# Shaping a minibinder against a DUF3892 domain-containing protein

A tryptophan on a helix was the landmark of this site, with a second tryptophan on a nearby strand and charged side chains around them. The target was a DUF3892 domain-containing protein from Actinomycetes, and its partner was an 87-residue minibinder.

Target sequence: MAEVTIVRVHLEGGTGHEHITEYEWADSSQTKRTGKPDMVNWVSEGGRAWVGQGASRVAALVVRPAHGQPYLRTHADGNWGNNLLSLPRY

Starting binder: SNRVKLRIRIKGSKGDVEIFKKVIRERMAKVFKVLAPPPSIGENEMIYEFTDPEKARKNAEAIKKEAEKVKKEYGLKGLTVEVTVEQ

Folding the sequences together gives this model.
Amino acid sequence: MAEVTIVRVHLEGGTGHEHITEYEWADSSQTKRTGKPDMVNWVSEGGRAWVGQGASRVAALVVRPAHGQPYLRTHADGNWGNNLLSLPRY
Amino acid sequence: SNRVKLRIRIKGSKGDVEIFKKVIRERMAKVFKVLAPPPSIGENEMIYEFTDPEKARKNAEAIKKEAEKVKKEYGLKGLTVEVTVEQ
Repeated sequence: MAEVTIVRVHLEGGTGHEHITEYEWADSSQTKRTGKPDMVNWVSEGGRAWVGQGASRVAALVVRPAHGQPYLRTHADGNWGNNLLSLPRY
Repeated sequence: SNRVKLRIRIKGSKGDVEIFKKVIRERMAKVFKVLAPPPSIGENEMIYEFTDPEKARKNAEAIKKEAEKVKKEYGLKGLTVEVTVEQ
């Protein structure tokens, strides 16, 4: 249904996933940027966000920590990954 | 390809625009099972893509009606909403 590929990230205040404040994403028509709260809500509503291409792509899912705001992190086969932190930054 | 765009343009205060975008996105997803791409930083519009022009027009009419309800429910008096279908 609705799918985007995250291609760059913007971090503030640190180097971990929780410090990504914006996501730059692309679909077939456009490349745009979305702030963390809106991106988290969009994925929670059923939006599919990917990192990588083709068969090697990994989904970004919502992490809801005990403390702090929800954020995204890649997840595959029961494991959380660091693919978002390996993307180019802006 | 043969994509039809339903564009919702929103003019008003920053706070009113953000409330409207959030509520309308939720209602469109819940009622019609249609998600727009994620909301973009600094933009006052939402774009939904369809392959069926009649489905796009039907959704446009529903959004016009829902927009008036949302404006009343949330007190968004200064908000202007324009809905267009583009081929």

The helical tryptophan was W42, which formed a largely nonpolar patch with target V4, W25, T34 and M39. A binder loop containing P37, P38 and P39 lay across it. All structures and outcomes here were computed, and none was confirmed by experiment. Each mutant was made from the running best, initially the starting binder, and its swaps were carried forward only where stated.

## K33S, S40T and I41Y

K33S, S40T and I41Y presumably made the binder inferior to the starting design. Binder K33, in the first helix, had no lasting contact. In the loop, S40 had rested on target K32, while I41 had met target E22, R33 and T34 and shared a backbone hydrogen bond with R33. The mutant could not be placed reliably, perhaps because tyrosine fitted poorly in isoleucine's space.

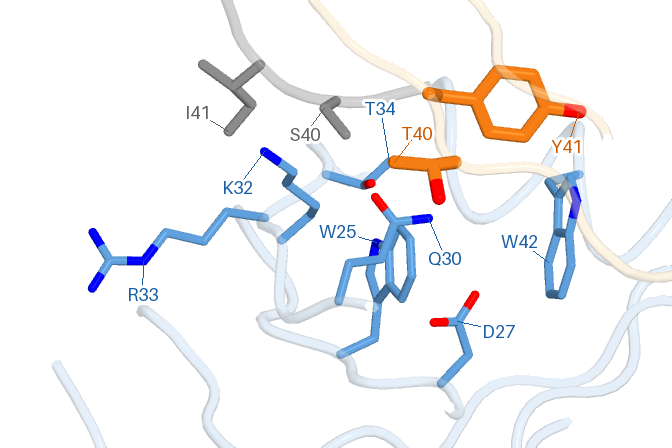
I41Y and S40T are overlaid on the earlier pose, with old side chains gray, new ones orange, and target residues including K32, R33 and T34 blue. In every panel, a dashed line is a polar contact in that particular model; the text goes by what most predictions agree on, which may be fewer bonds.

## P38V and P39V

The P38V/P39V mutant was predicted to bind less tightly than the running best. Binder P38 had nestled against target V4, W25, T34, M39 and W42, while binder P39 had touched target D38 and hydrogen-bonded through its backbone to T34. No dependable pose emerged. Valine is nonpolar too, but lacks the ring that probably held this loop in shape.

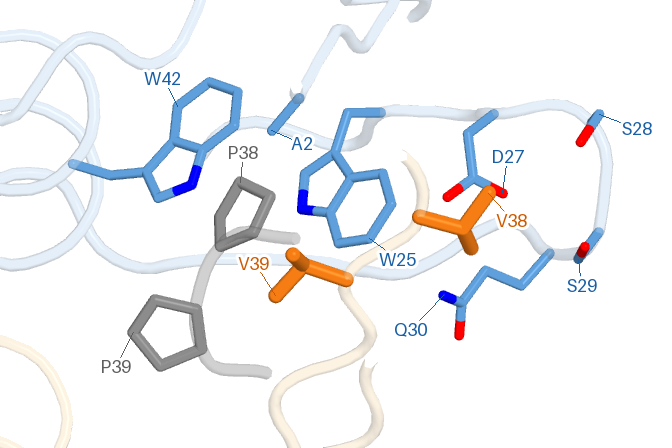
P38V and P39V are overlaid on the earlier pose near target W25, D27 and W42.

## K33N and P38L

The computed effect of K33N and P38L was reduced target engagement. Of the replaced binder residues, only P38 had made steady contacts, and the mutant's placement was uncertain. Leucine's longer, mobile side chain may have suited the tryptophan patch less well than a compact ring.

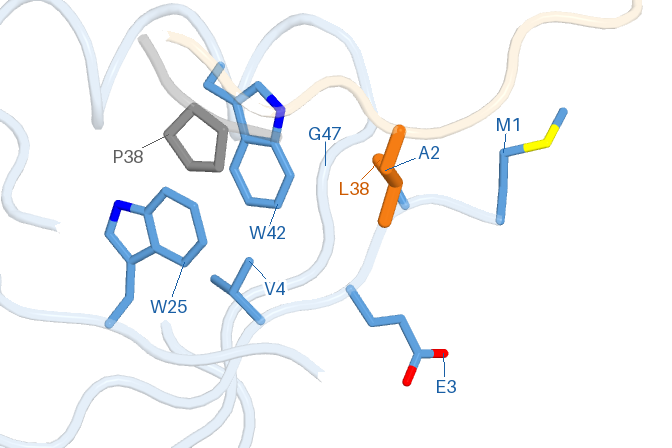
P38L is overlaid on the earlier pose beside target V4, W25 and W42.

## P37S, P38Q and E43Y

P37S, P38Q and E43Y presumably left a poorer binder than the running best. In the binder loop, P37 had leaned on target W25, and E43 had formed a salt bridge with target K32. Losing that charge or bringing polar glutamine to the nonpolar patch could have hurt, but no trustworthy pose settled the matter.

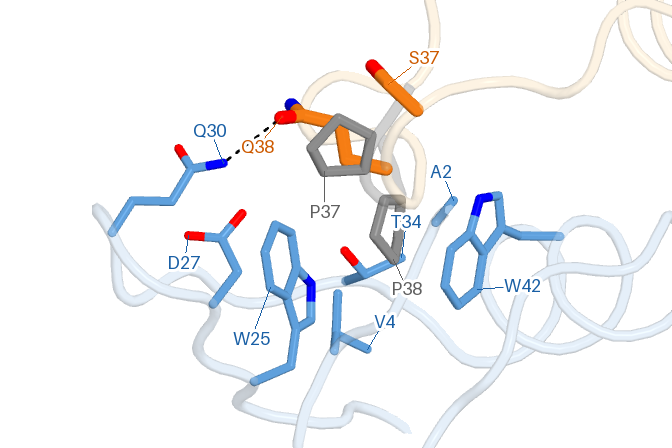
P38Q and P37S appear with target V4, W25, T34 and W42.

## P37S and S40T

The P37S/S40T mutant was predicted to bind more tightly, and it became the running best. Binder S37 stayed against target W25 and added a backbone hydrogen bond to W42, while binder T40 stayed on target K32. Serine frees the backbone, which may have let the loop resettle.

The pose shifted: binder R3 and R25 gained salt bridges to target D27 and D38 respectively, and binder E49 hydrogen-bonded to target Q30. Among the contacts given up was binder A36's backbone bond to target W42.

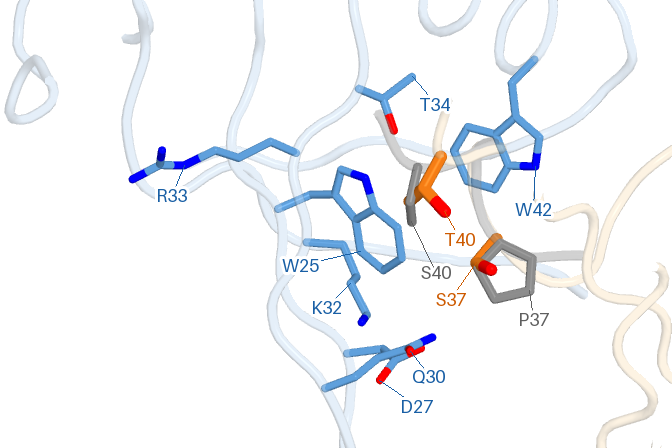
P37S and S40T appear with target W25, K32 and W42.

## R3Y, K33S and E66D

With R3Y, K33S and E66D, modelled engagement improved greatly, and all three swaps were kept. Binder position 3 traded its salt bridge with target D27 for a glancing touch. Binder position 33 still only grazed target E45, and position 66, in the second helix, had no steady partner. Elsewhere, binder F32 in the first helix settled against target D38, N41 and W42. That packing may explain the gain, though no single swap could be credited.

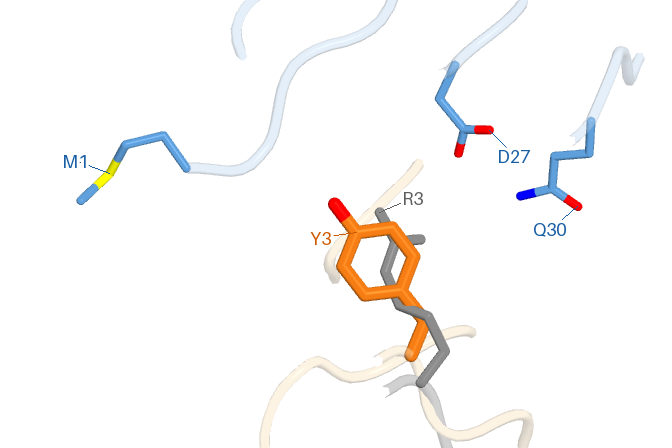
R3Y appears with target M1, D27 and Q30.

## R25Y, S33G and P38F

R25Y, S33G and P38F presumably made the binder far inferior to the running best. Tyrosine could not reproduce binder R25's salt bridge to target D38, glycine tends to loosen helices, and phenylalanine was probably too bulky for proline's place on the patch. The mutant had no reliable pose to distinguish these causes.

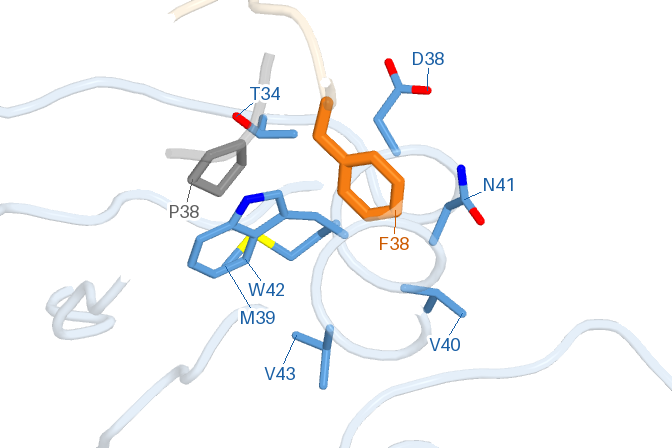
P38F is overlaid on the earlier pose near target T34, M39 and W42.

## A29I and L35F

The A29I/L35F mutant was predicted to bind much less tightly. Binder I29 gained packing against target N41, but F35 only brushed target W42, where leucine had supplied packing and a backbone hydrogen bond. Binder F32 also came away from target D38, N41 and W42. The larger side chains may have unseated the helix and adjoining loop.

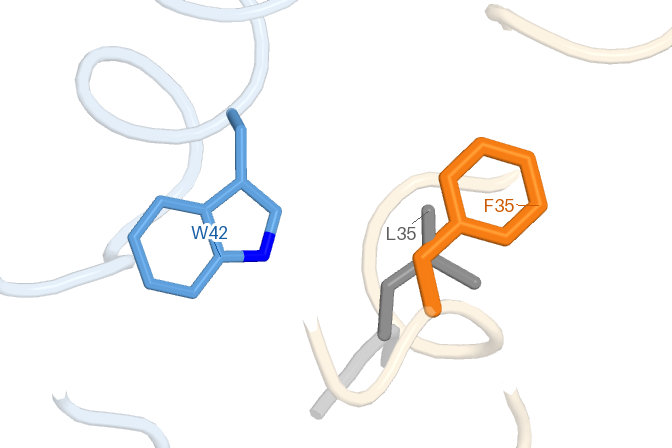
L35F appears beside target W42.

## L35F, A36I and E49Q

Under L35F, A36I and E49Q, computed engagement fell sharply. Binder F35 lost leucine's hold on target W42, I36 made only light contact, and F32 left target D38 and N41. On the binder's second strand, Q49 kept the hydrogen bond to target Q30 and removed a like charge near D27. Any such relief seemed outweighed by lost packing.

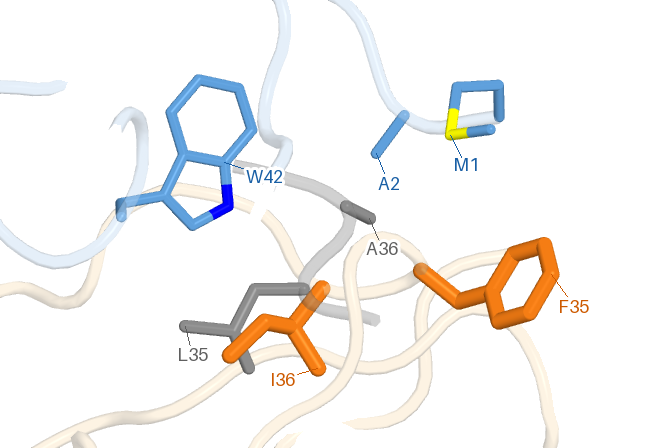
L35F and A36I appear near target A2 and W42, with the old binder overlaid on the new pose.

## P39H, T40N and E49S

P39H, T40N and E49S presumably produced a far poorer binder. The original residues had engaged target T34 and D38, K32, and Q30 respectively. No convincing pose remained. Histidine may have relaxed the loop, and serine may have been too short to reach target Q30.

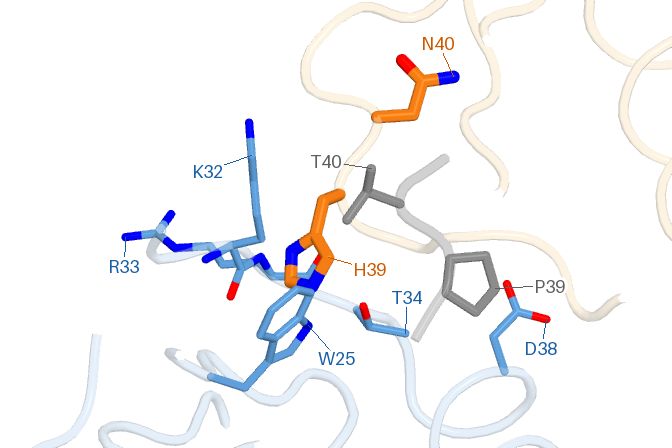
P39H and T40N are overlaid on the earlier pose near target K32, T34 and D38.

## Y3N and P39Y

The Y3N/P39Y mutant was expected to bind far more weakly than the running best. Binder Y3 had only skimmed target D27, whereas P39 had bonded to target T34 through its backbone. Tyrosine has the same backbone carbonyl but may not have held it in position, although the mutant's geometry was unresolved.

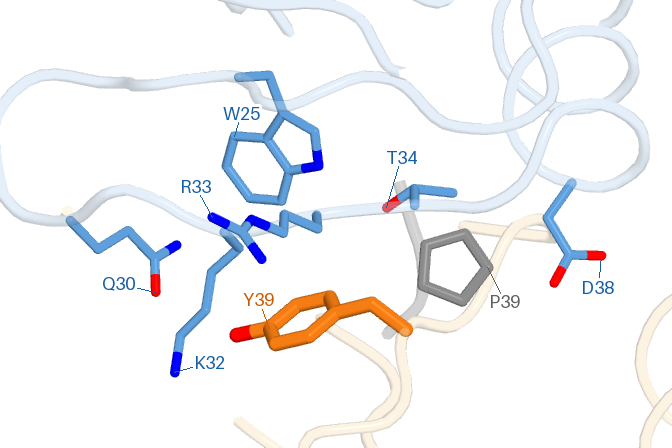
P39Y is overlaid on the earlier pose beside target R33, T34 and D38.

## P38Y and P39T

P38Y and P39T greatly reduced predicted engagement. They replaced the binder prolines that had covered the nonpolar patch and bonded to target T34, and no clear pose survived. Added bulk and lost rigidity were both plausible causes.

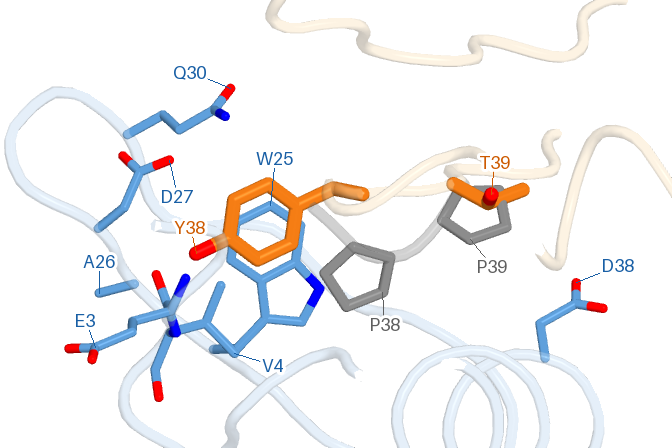
P38Y and P39T are overlaid on the earlier pose near target V4, W25 and D38.

## R25E, S33V and E49K

R25E, S33V and E49K presumably made the binder much worse. Binder S33 had scarcely met target E45, but R25 had paired with target D38, and E49 had hydrogen-bonded to target Q30. The mutant could not be docked with confidence. Reversing the charge at binder position 25 probably turned attraction into repulsion.

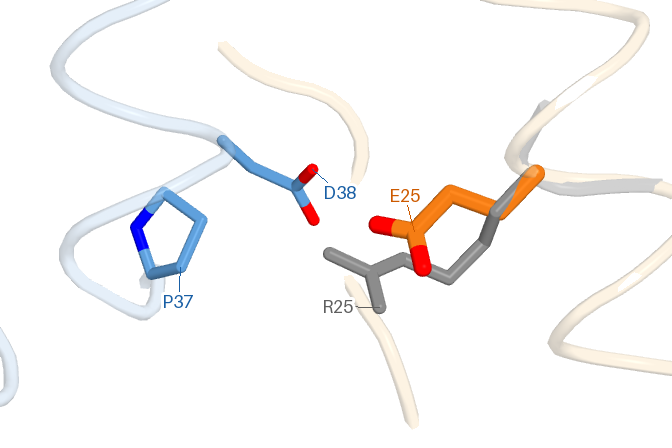
R25E is overlaid on the earlier pose beside target P37 and D38.

## A29S and S37P

The A29S/S37P mutant was modelled as binding far less tightly. The restored binder proline still lay on target W25 but lacked serine's backbone bond to W42. Binder L35 lost its own bond to that tryptophan, and binder F32 left target D38 and N41. Binder S29 grazed target E45, and binder V34 gained contacts with target A2 and E45, apparently without compensating. Rigidity at position 37 seemed to favor a poorer seating.

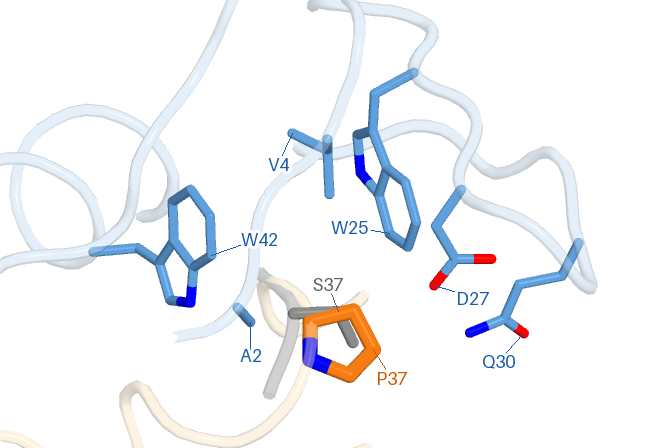
S37P appears with target V4, W25 and W42.

## K21E and P38L

The computed effect of K21E and P38L was a steep drop in engagement. Binder K21, in the first helix, had no regular partner, so suspicion again fell on leucine at the tryptophan patch. With no credible pose, a longer-range charge effect could not be excluded.

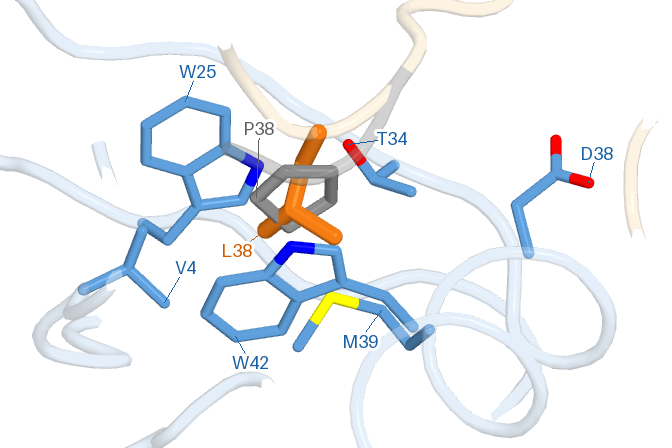
P38L appears among target V4, W25, T34, M39 and W42.

## A36M and T40Q

A36M and T40Q presumably left the binder inferior to the running best. Binder M36 touched target A2, E3 and W42 as lightly as alanine had, while Q40 reached target W25 as well as K32. Binder E49 exchanged its hydrogen bond to target Q30 for a salt bridge to K32. These contacts did not explain the decline.

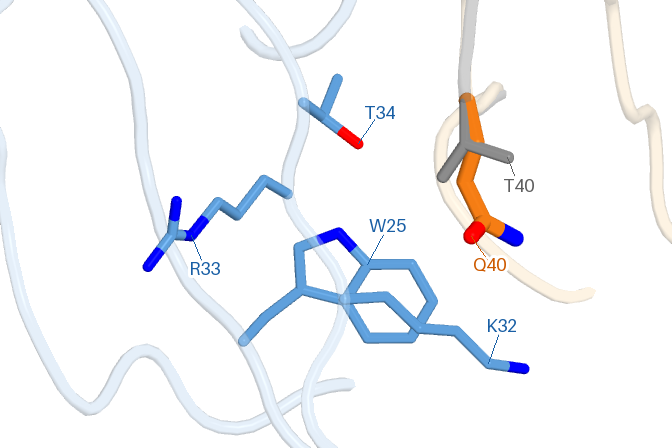
T40Q appears with target W25, K32, R33 and T34.

## A36K and P38A

The A36K/P38A mutant was predicted to bind much more weakly. Lysine put a charge where binder A36 had brushed target A2, E3 and W42. Alanine at binder position 38 probably covered less of the patch and restrained the loop less than proline, though no firm pose was found.

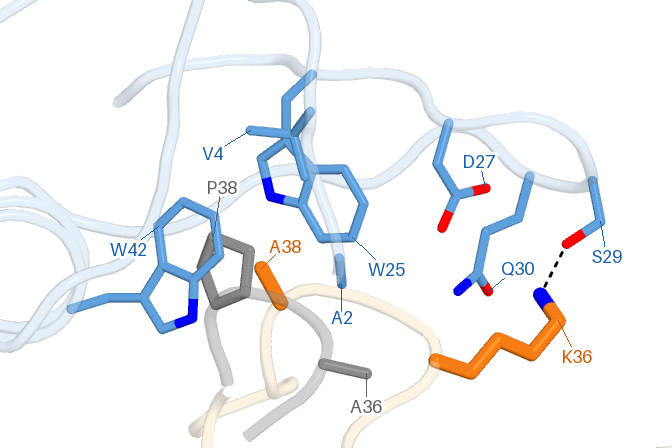
P38A and A36K appear with target A2, V4, W25 and W42.

## M28R, A29S and F32L

M28R, A29S and F32L improved modelled engagement, giving a new running best. In the binder's first helix, position 28 still lacked a steady contact and S29 just reached target E45. Binder L32 kept phenylalanine's packing on target N41, W42 and E45, though not on D38.

Binder Y3 now hydrogen-bonded to target D27 and lay against D27 and Q30, while binder E49 no longer sat near D27's like charge. These gains may have outweighed the loss of binder L35's backbone bond to target W42 and binder P39's contact with target D38.

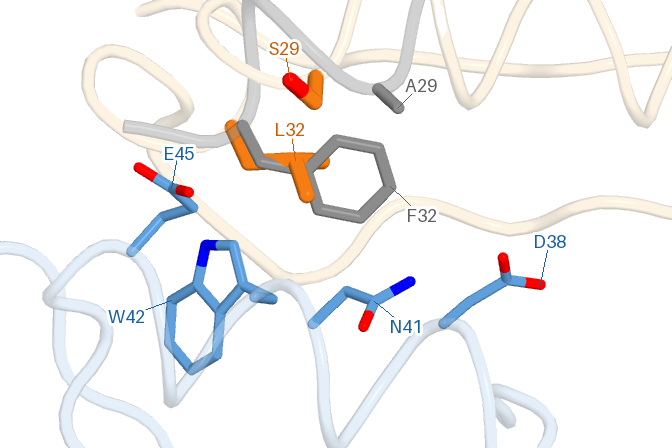
F32L and A29S appear with target D38, N41, W42 and E45.

## L35F, P39A and E49K

L35F, P39A and E49K presumably made the binder far inferior to the running best. Binder L35 and P39 had both rested on target W42, and E49 had hydrogen-bonded to target Q30 and formed a salt bridge with K32. Lysine would be expected to repel that last partner, but the mutant's placement was too uncertain to apportion blame.

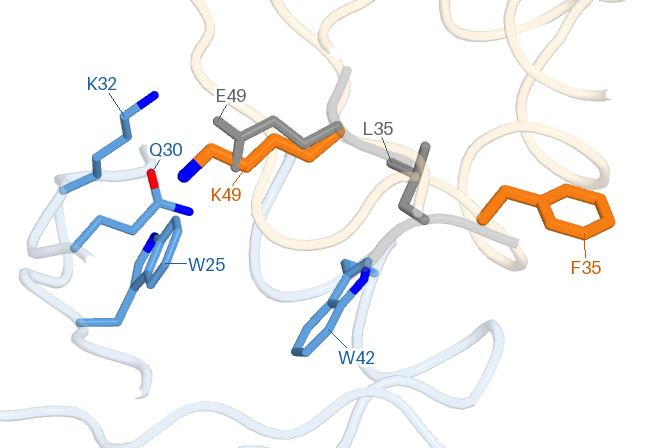
L35F and E49K are overlaid on the earlier pose near target Q30, K32 and W42.

## The final design

The overall best was the M28R/A29S/F32L mutant, which also inherited P37S, S40T, R3Y, K33S and E66D. Its interface was modelled confidently, and it was predicted to bind far better than the starting design.

Final binder: SNYVKLRIRIKGSKGDVEIFKKVIRERRSKVLSVLASPPTIGENEMIYEFTDPEKARKNAEAIKKDAEKVKKEYGLKGLTVEVTVEQ

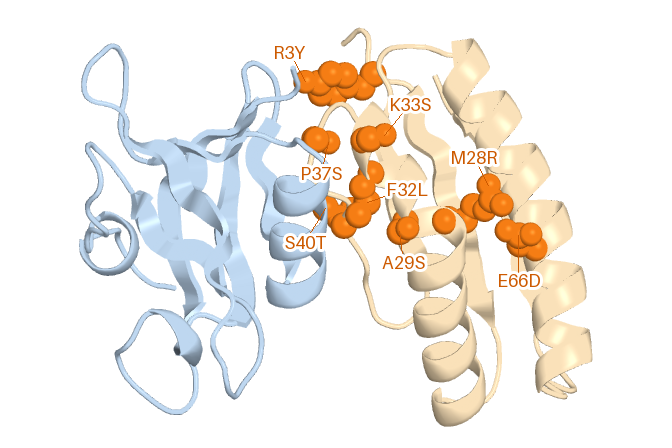
The whole final complex shows the target in pale blue and the binder in pale orange, with side chains that differ from the start as orange spheres.

## What this target wanted from a binder

The predictions favored binder P38 on the nonpolar patch around target W25 and W42, with P39 presenting its backbone to target T34. Every mutant replacing either proline fared worse, although swaps always came in groups, so lessons about single positions remained inferences. Nearby in the binder, the favored residues were a more flexible serine at 37, threonine at 40 against target K32, and isoleucine at 41, which ended up against target D38. Leucine at binder position 35 and leucine or phenylalanine at 32 supplied further nonpolar packing on target W42.

Around that core, the predictions favored complementary polar partners: binder R25 for target D38, binder K30 for target E45, binder E49 for target Q30 and K32, and binder Y3 for target D27. They disfavored designs with bulky aromatics at binder positions 35, 38, 39 or 41, a return to proline at 37, or reversed charges at 25 and 49.